The starting design is an antibody Fv modelled against a DUF393 domain-containing protein. VH lies across a helix and the neighbouring strands, while VL covers an adjoining helical stretch and loop.

Target sequence: MNKVYVDQNCSICSSYGEWISKQNNQLVIESHEMLSKQEYELDTLVFKTSSKNYYYSDAVIMSIASLGKFYKLIYILKIFPKKLRDYVYKVLSKNRYLFN

Starting design: VH: EVQLQESGPSLVKPSQTLSLTCSVTGDSISSGFWSWIRKFPGNKLEYMGYITLNGDANYHPSLKSRISITRDTSKNQHYLQLSSVTTEDTATYYCANLRLDYWGEGTLVTVSA VL: DIVLTQSPATLSVTPGDSVSLSCRASQSTDKPVHWYQQKSHESPRLLIKYDTKLESGIPSRFSGSGSGTDFTLSINSVETEDFGMYFCQQYYDGSITFGGGTKLEIK

Predicted structure:
Amino acid sequence: MNKVYVDQNCSICSSYGEWISKQNNQLVIESHEMLSKQEYELDTLVFKTSSKNYYYSDAVIMSIASLGKFYKLIYILKIFPKKLRDYVYKVLSKNRYLFN
Amino acid sequence: EVQLQESGPSLVKPSQTLSLTCSVTGDSISSGFWSWIRKFPGNKLEYMGYITLNGDANYHPSLKSRISITRDTSKNQHYLQLSSVTTEDTATYYCANLRLDYWGEGTLVTVSA
Amino acid sequence: DIVLTQSPATLSVTPGDSVSLSCRASQSTDKPVHWYQQKSHESPRLLIKYDTKLESGIPSRFSGSGSGTDFTLSINSVETEDFGMYFCQQYYDGSITFGGGTKLEIK
Repeated sequence: MNKVYVDQNCSICSSYGEWISKQNNQLVIESHEMLSKQEYELDTLVFKTSSKNYYYSDAVIMSIASLGKFYKLIYILKIFPKKLRDYVYKVLSKNRYLFN
Repeated sequence: EVQLQESGPSLVKPSQTLSLTCSVTGDSISSGFWSWIRKFPGNKLEYMGYITLNGDANYHPSLKSRISITRDTSKNQHYLQLSSVTTEDTATYYCANLRLDYWGEGTLVTVSA
Repeated sequence: DIVLTQSPATLSVTPGDSVSLSCRASQSTDKPVHWYQQKSHESPRLLIKYDTKLESGIPSRFSGSGSGTDFTLSINSVETEDFGMYFCQQYYDGSITFGGGTKLEIK
């Protein structure tokens, strides 16, 4: 059972959760309140599968890729090094409440 | 600010279904996770369940066979139904968000013949 | 299943005393504990999130501590408005559990 954990206090984060659940209704959307203390303190989107858990930019990439078909084109973002992708992710995430 | 208000009957007969409404203002219910909690005589709190932002519900295992939590996003309301009630279901019922920092005022529901 | 056991069930004190309220989880998890106050005829009020993090607007005389299975809410110099019920709470696997509560009352 794949789960996406979202910050319910963030309008963009909630909108992502709504959007992705409409694309795959078997995807479980859960609140970040249900994460472990260590995972919550990372302050990131979390995508959990039966085999692996994904954080930061990987959580976005892998959750979208899990929708299949042309959504797998998101893997093109992996051309960029993980450190760069996560830096960009963290900058955007730091400002996520501006749209509330 | 987010405000929640419970409404519904204060008296329900045994074996009937208890139905409560939570009206939310100041935020859209489709963007959040929303809970029902009850407080028994004797000051014990029991978490009953919550509804997710995509409309799925999660229930306390002890209530799973007789509880239903639903919503109507056009009215910005979510609902609690508890079937086959007994006097042991007499409690003050609260609605709240999942973070439990916004609570309704609570409504006392008495189950009595 | 996680059971949260709070002790003592009732704690009688004089204003100005400092007190500690205990919350014990039936098993160690990687989940934090959260604390709530409920006064007569009011809805519960969130005091502390994530073991130790004081919520906005809560007086600094309240503090939280603990880890593993043992968690504590401390009130330094109890004031008259502090009397009431106190609950601990954890999120667990798509659910929530509350402790049985501690009643803080005037001696």

Numbering is sequential along each chain. Binder residues always carry VH or VL, and unlabelled residues are the target's. VH Phe33 sits on Val6, Gln8, Ile29, Glu30 and Ser31, with CDR-H2 beside it against the helix from Ser14 to Ser21. Both chains converge on Met34 and Glu33, the latter forming salt bridges with VH Arg99 and VL Lys49. VL Asp51 pairs with Lys37.

All structures and changes in binding described here are computed, and none has been checked by experiment. Each round modifies the reference, meaning the best design so far.

## Round 1

VH N54H and VL S95L replace a CDR-H2 asparagine resting on Ser21 and a CDR-L3 serine grazing Met34. Relative to the reference, the pair makes the predicted interaction much weaker.

VH His54 reaches Ile29 as well as Ser21, but VL Leu95 finds no steady partner. Contacts with Glu30, Ser36 and Tyr40 are lost elsewhere, so the bulkier residues may shift the whole fit.

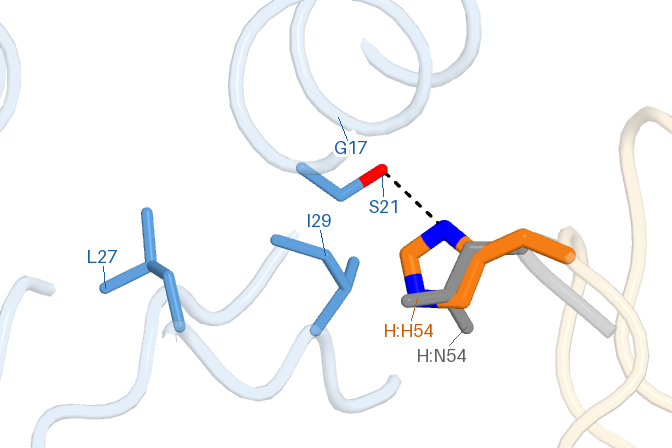
VH N54H near Ser21 and Ile29, with the old side chain gray, the new one orange and target residues blue. Dashes in these pictures mark polar contacts in a single prediction; the text follows the consensus of the predictions, so the two can differ.

## Round 2

VH L53Y changes a CDR-H2 leucine lying against Ser14, Gly17, Glu18 and Ile29. The variant is predicted to lose affinity.

The tyrosine keeps those partners, adds Val6 and hydrogen-bonds to Ser14, while VL Tyr50 loses its hydrogen bond to Tyr40. The local contacts do not explain the decline, though fitting a ring here may cost something across the interface.

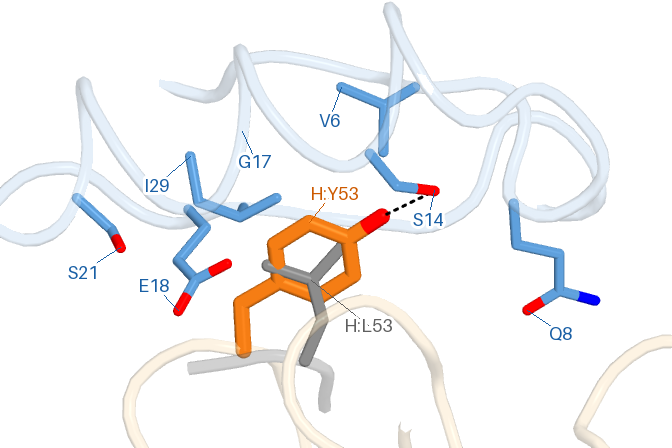
VH L53Y among Val6, Ser14, Gly17, Glu18 and Ile29.

## Round 3

VL K49D/Y92R/S95E replaces the framework lysine paired with Glu33 and two CDR-L3 residues that brush Met34. With these substitutions, modelled binding would probably be compromised.

None of the new residues holds a steady contact, and CDR-L1 loosens from Leu35 through Lys37, although VH gains backbone hydrogen bonds. Trading a salt bridge for a like charge near Glu33 is the most plausible cause.

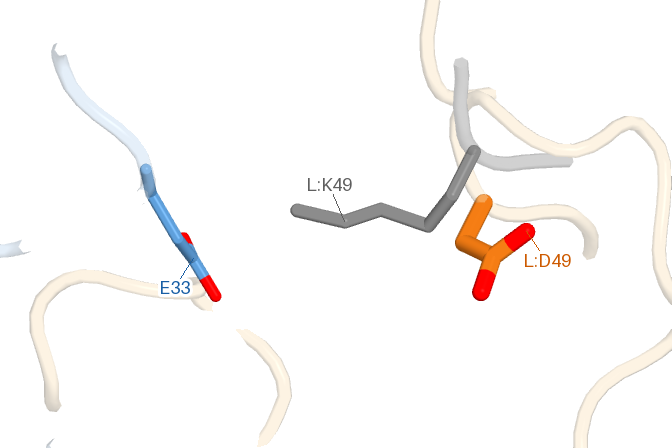
VL K49D and the target's Glu33.

## Round 4

VH Y50H/N54L comes with VL Y50W. VH Tyr50 hydrogen-bonds to Glu30 and touches Met34, VH Asn54 rests on Ser21, and VL Tyr50, in CDR-L2, hydrogen-bonds to Glu33 and Tyr40. The prediction is a poorer binder.

VH His50 only skims Met34, VH Leu54 lies against Glu18 and Ile29, and VL Trp50 against Lys37 and Tyr40. Both tyrosines' hydrogen bonds are gone, and the new packing apparently does not compensate.

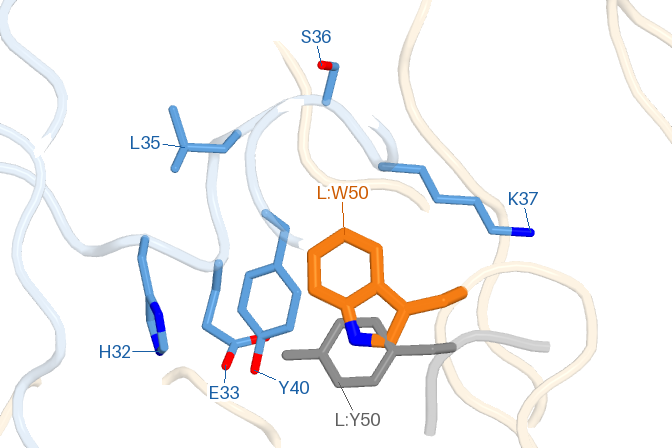
VL Y50W beside Glu33, Lys37 and Tyr40.

## Round 5

VH L53Q and VL K49R alter the leucine between the helix and Ile29, and the lysine paired with Glu33. With both in place, the Fv is expected to bind more loosely.

VL Arg49 preserves the salt bridge. VH Gln53 hydrogen-bonds to the Ser14 backbone and keeps Ile29, but gives up packing along the helix. As with tyrosine, a new hydrogen bond brings no net benefit, suggesting that leucine's compact, nonpolar shape suits this spot.

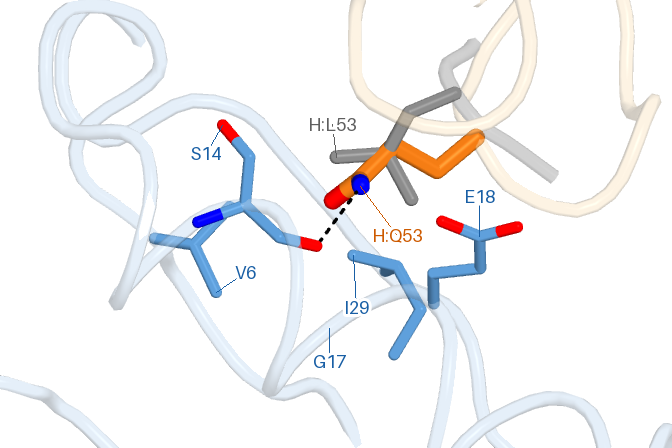
VH L53Q near Ser14, Gly17, Glu18 and Ile29.

## Round 6

VH F33Y adds a hydroxyl to the CDR-H1 ring seated on Val6, Gln8 and Ile29 through Ser31, while VL Y50W replaces the tyrosine bonded to Glu33 and Tyr40. In silico, the pair should lower affinity sharply.

The complex cannot be modelled reliably, so there are no new contacts to read. VL Trp50 still allowed a defined pose in round 4, which casts suspicion on the hydroxyl, perhaps crowded in an enclosed site.

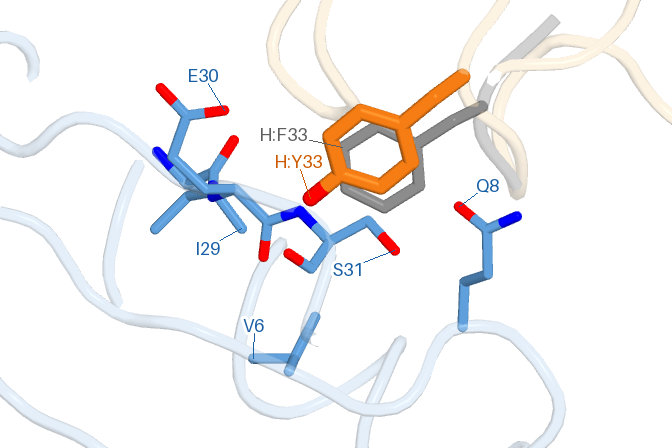
VH F33Y with Val6, Gln8, Ile29, Glu30 and Ser31.

## Round 7

VH S30K lengthens a CDR-H1 serine that scarcely reaches Glu18. Compared with the reference, it makes the predicted interaction stronger, and it is carried forward.

The lysine now lies against Glu18. No salt bridge is seen, but extra reach and a positive charge near an acidic side chain plausibly account for the gain.

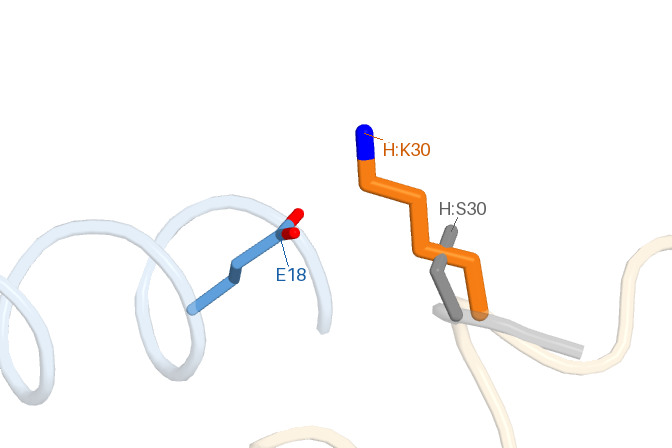
VH S30K next to Glu18.

## Round 8

VH S31V/N58T is combined with VL Y92R. In the current reference, VH Ser31 lightly touches Gln8 and Ser14, VH Asn58 has no steady partner, and VL Tyr92 grazes Met34. This variant is expected to lose affinity.

VH Val31 packs against Ser14 and hydrogen-bonds to it through its own backbone, while the other two positions remain peripheral. VH Asn54 slips off Ser21, but the contacts offer no clear explanation.

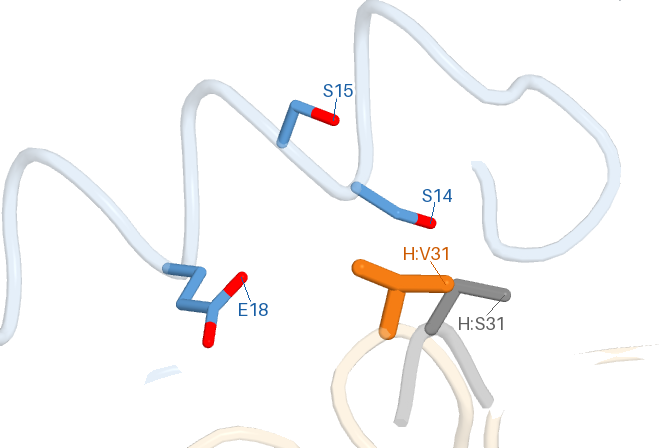
VH S31V beside Ser14, Ser15 and Glu18.

## Round 9

VH T52Y enlarges a CDR-H2 threonine just touching Ile29, and VL Y50H shrinks the ring resting on Tyr40. Together they would probably improve modelled binding, and this design becomes the reference.

VH Tyr52 lies on Gly17 and Ile29 and hydrogen-bonds to the backbone at Ser14 and Glu18. VH Leu53 releases Ile29, VH Asn54 now hydrogen-bonds to Ser21, and VL His50 keeps Tyr40. Filling the space between helix and strand is the likely benefit, although the substitutions are not tested separately.

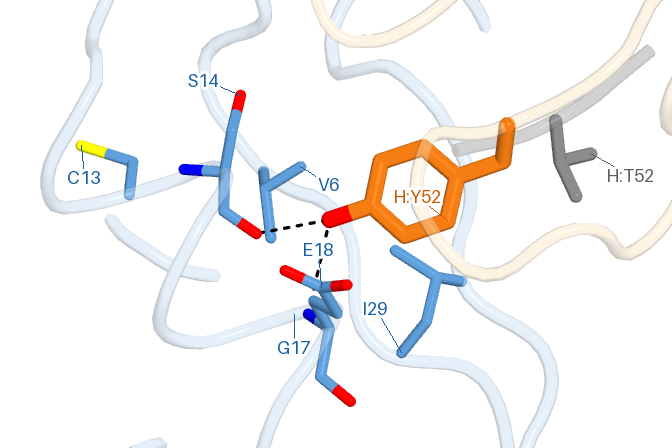
VH T52Y among Ser14, Gly17, Glu18 and Ile29.

## Round 10

VH I29W/Y52F is joined by VL K31N. VH Ile29 makes no steady target contact, VH Tyr52 bonds to the helix backbone, and VL Lys31, in CDR-L1, hydrogen-bonds to the Met34 backbone while lying along Leu35 and Ser36. The prediction is a better binder, and all three are kept.

VH Phe52 packs against Ser14, Gly17, Glu18 and Ile29, so the hydroxyl seems dispensable. VL Asn31 retains only the Met34 hydrogen bond, and VL Ile96 gains contact with Met34. VH Trp29 stays off the target, so any contribution is presumably indirect. Credit cannot be divided among the three.

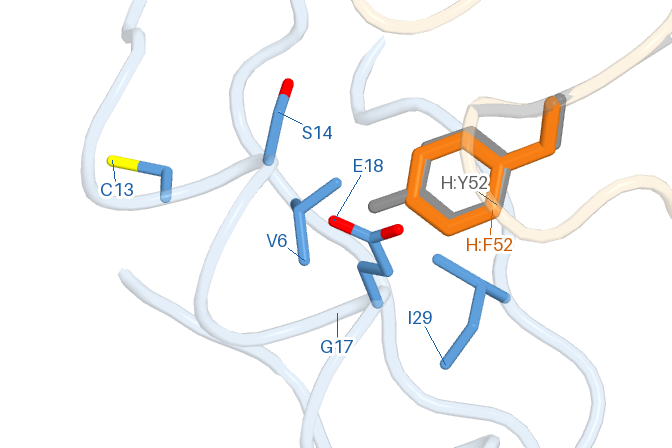
VH Y52F with Ser14, Gly17, Glu18 and Ile29.

## Round 11

VH S28T changes a CDR-H1 residue with no steady partner, and VL G94S a CDR-L3 glycine skimming Glu30 and Met34. With both, the Fv is predicted to bind about as before, and the reference stands.

VH Thr28 remains out of contact, while VL Ser94 hydrogen-bonds to Glu30. That bond may simply repay the cost of displacing water.

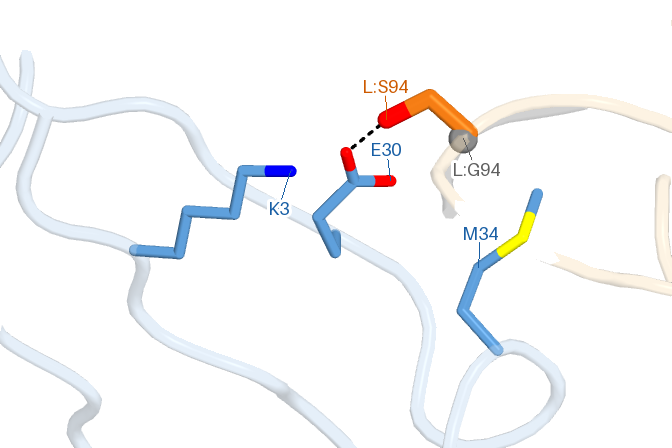
VL G94S near Lys3, Glu30 and Met34.

## Round 12

VL Y92R, now on its own, replaces the tyrosine grazing Met34. In silico, it should leave affinity essentially unchanged, and it is not retained.

The arginine is just as peripheral, although VH picks up contacts with Gln8 and Met34. This tolerance suggests that the losses in rounds 3 and 8 came from the accompanying substitutions.

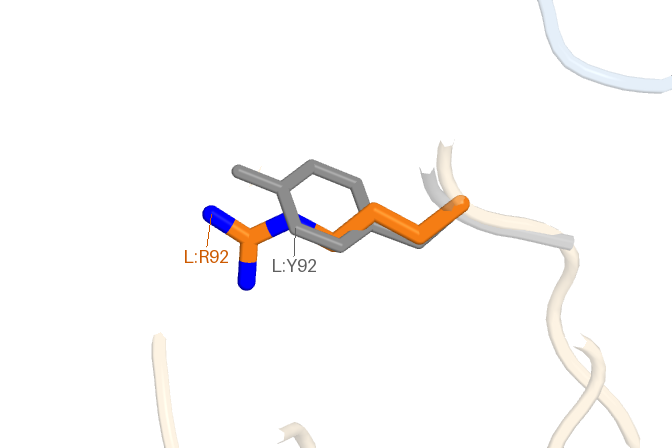
VL Y92R, with no target residue close enough to be drawn.

## Round 13

VH W29L/L98R changes the non-contacting tryptophan and a CDR-H3 leucine whose backbone hydrogen-bonds to Gln8. Against the reference, the pair makes the predicted interaction far weaker.

VH Leu29 stays off the target. VH Arg98 forms a salt bridge with Glu30 and presses on Ser31 and Met34, but the Gln8 bond disappears. VH Tyr50 and VL Asn31 lose their hold on Met34, and VH Phe52 leaves Ser14. A long, charged side chain probably disrupts this crowded centre, though losing the tryptophan may contribute.

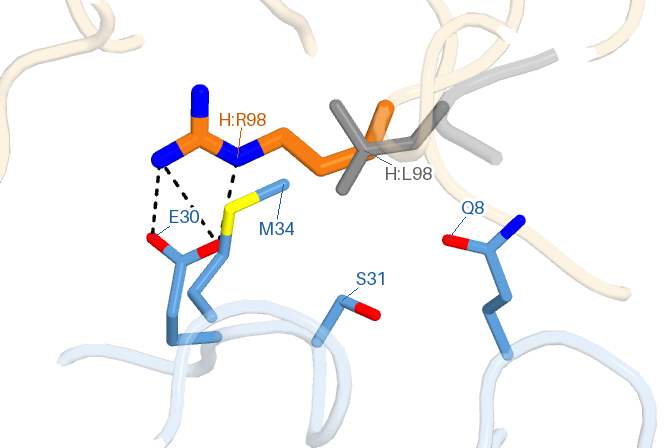
VH L98R among Gln8, Glu30, Ser31 and Met34.

## Round 14

VH W29I restores the original isoleucine at a position away from the target, and VL N31Y replaces the asparagine bonded to the Met34 backbone. The variant is predicted to lose affinity.

VH Ile29 makes no steady contact. VL Tyr31 lies along Leu35 and Ser36 without the hydrogen bond, and VH Leu98 exchanges its Gln8 bond for contact with Met34. Either the missing bonds or the missing tryptophan could be responsible.

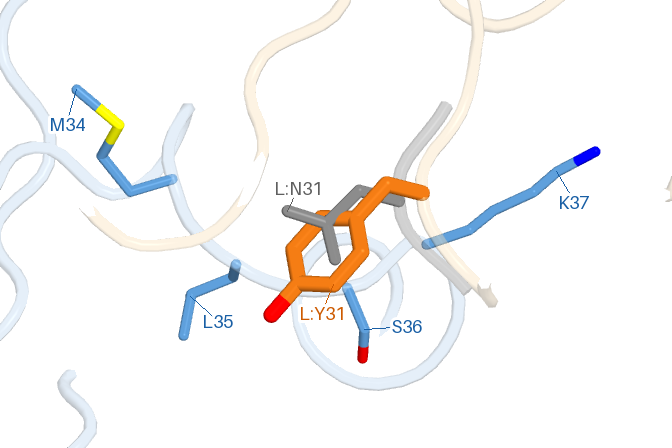
VL N31Y beside Met34, Leu35 and Ser36.

## Round 15

VH S28N/W29S alters two residues without steady target contacts, and VL H50F the histidine on Tyr40. If these were made, computed binding would probably suffer.

VH Asn28 just brushes Asn9 and Asn100, VH Ser29 has no steady partner, and VL Phe50 still meets Tyr40. These contacts explain little. Every variant that removes VH Trp29 declines, hinting that it supports CDR-H1, but each carries other substitutions too.

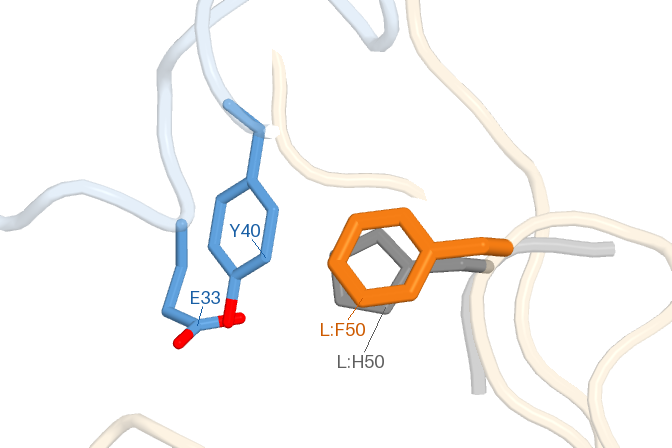
VL H50F near Glu33 and Tyr40.

## Round 16

VH F52L/R99K replaces the ring between the helix and Ile29, and the CDR-H3 arginine that pairs with Glu33 and hydrogen-bonds through its backbone to Gln8. The prediction is a much poorer binder.

VH Leu52 leaves the helix for Glu30, and VH Asn54 loses Glu18 and Ser21. VH Lys99 touches Gln8 and Glu33 without a salt bridge, and both CDR-H3 backbone bonds to Gln8 vanish. Two anchors appear to give way together.

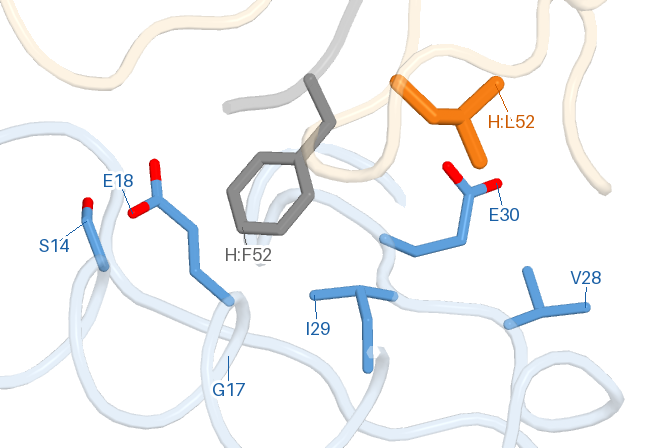
VH F52L with Ser14, Gly17, Glu18, Ile29 and Glu30.

## Round 17

VH G32S/R99H comes with VL N31L. VH Gly32, in CDR-H1, skims Gln8 and Ser14, VH Arg99 holds Gln8 and Glu33, and VL Asn31 bonds to the Met34 backbone. With all three, the Fv is expected to bind more loosely.

VH Ser32 adds hydrogen bonds to Gln8 and Ser14. VH His99 keeps the Gln8 bond but offers Glu33 only a hydrogen bond, while VL Leu31 makes glancing contacts and VL Ile96 leaves Met34. Losing the salt bridge and the hold on Met34 probably outweighs the additions.

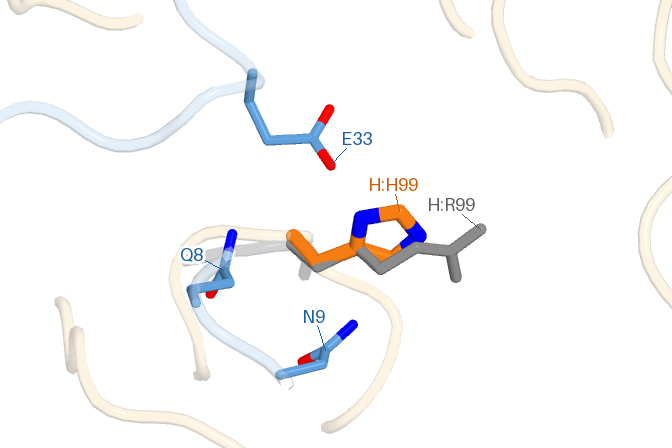
VH R99H near Gln8, Asn9 and Glu33.

## The resulting design

The best design is the one from round 10, which differs from the start by VH I29W/S30K/T52F and VL K31N/Y50H. It is predicted to bind far better than the starting Fv, with a confidently modelled interface.

Final design: VH: EVQLQESGPSLVKPSQTLSLTCSVTGDSWKSGFWSWIRKFPGNKLEYMGYIFLNGDANYHPSLKSRISITRDTSKNQHYLQLSSVTTEDTATYYCANLRLDYWGEGTLVTVSA VL: DIVLTQSPATLSVTPGDSVSLSCRASQSTDNPVHWYQQKSHESPRLLIKHDTKLESGIPSRFSGSGSGTDFTLSINSVETEDFGMYFCQQYYDGSITFGGGTKLEIK

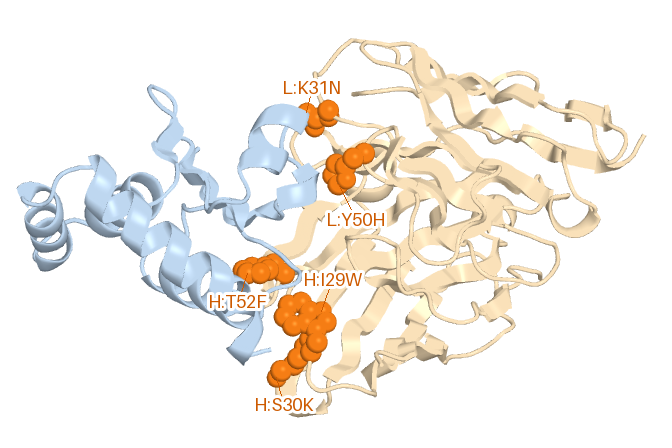
The whole final complex, with the target pale blue, the binder pale orange and side chains that differ from the start as orange spheres.

The predictions favor two aromatic anchors: VH Phe33 on the surface around Val6 and Ile29, and VH Phe52 between Ile29 and the helix at Gly17. Along that helix they favor compact VH Leu53, a small hydrogen-bonding VH Asn54 for Ser21, and VH Lys30 near Glu18, although the lysine is not among the final model's steady contacts.

Around the target's charges, the preferred arrangement has VH Arg99 and VL Lys49 at Glu33, VL Asp51 at Lys37, VL Asp93 at Lys3, and the VH Tyr50 hydroxyl at Glu30. Met34 is best served by packing from VH Tyr50, VL Tyr91 and VL Ile96, with a donor such as VL Asn31 for its backbone. VL His50 suffices against Tyr40, and VH Trp29 seems worth keeping despite making no steady contact.

The predictions argue against an acid facing Glu33, a shorter replacement for VH Arg99, arginine at VH 98, a hydroxyl on VH Phe33, and loss of the ring at VH 52, though all these inferences rest on combined substitutions. Above all, they favor preserving the existing fit, since a new hydrogen bond or salt bridge repeatedly fails to pay off when established contacts are lost.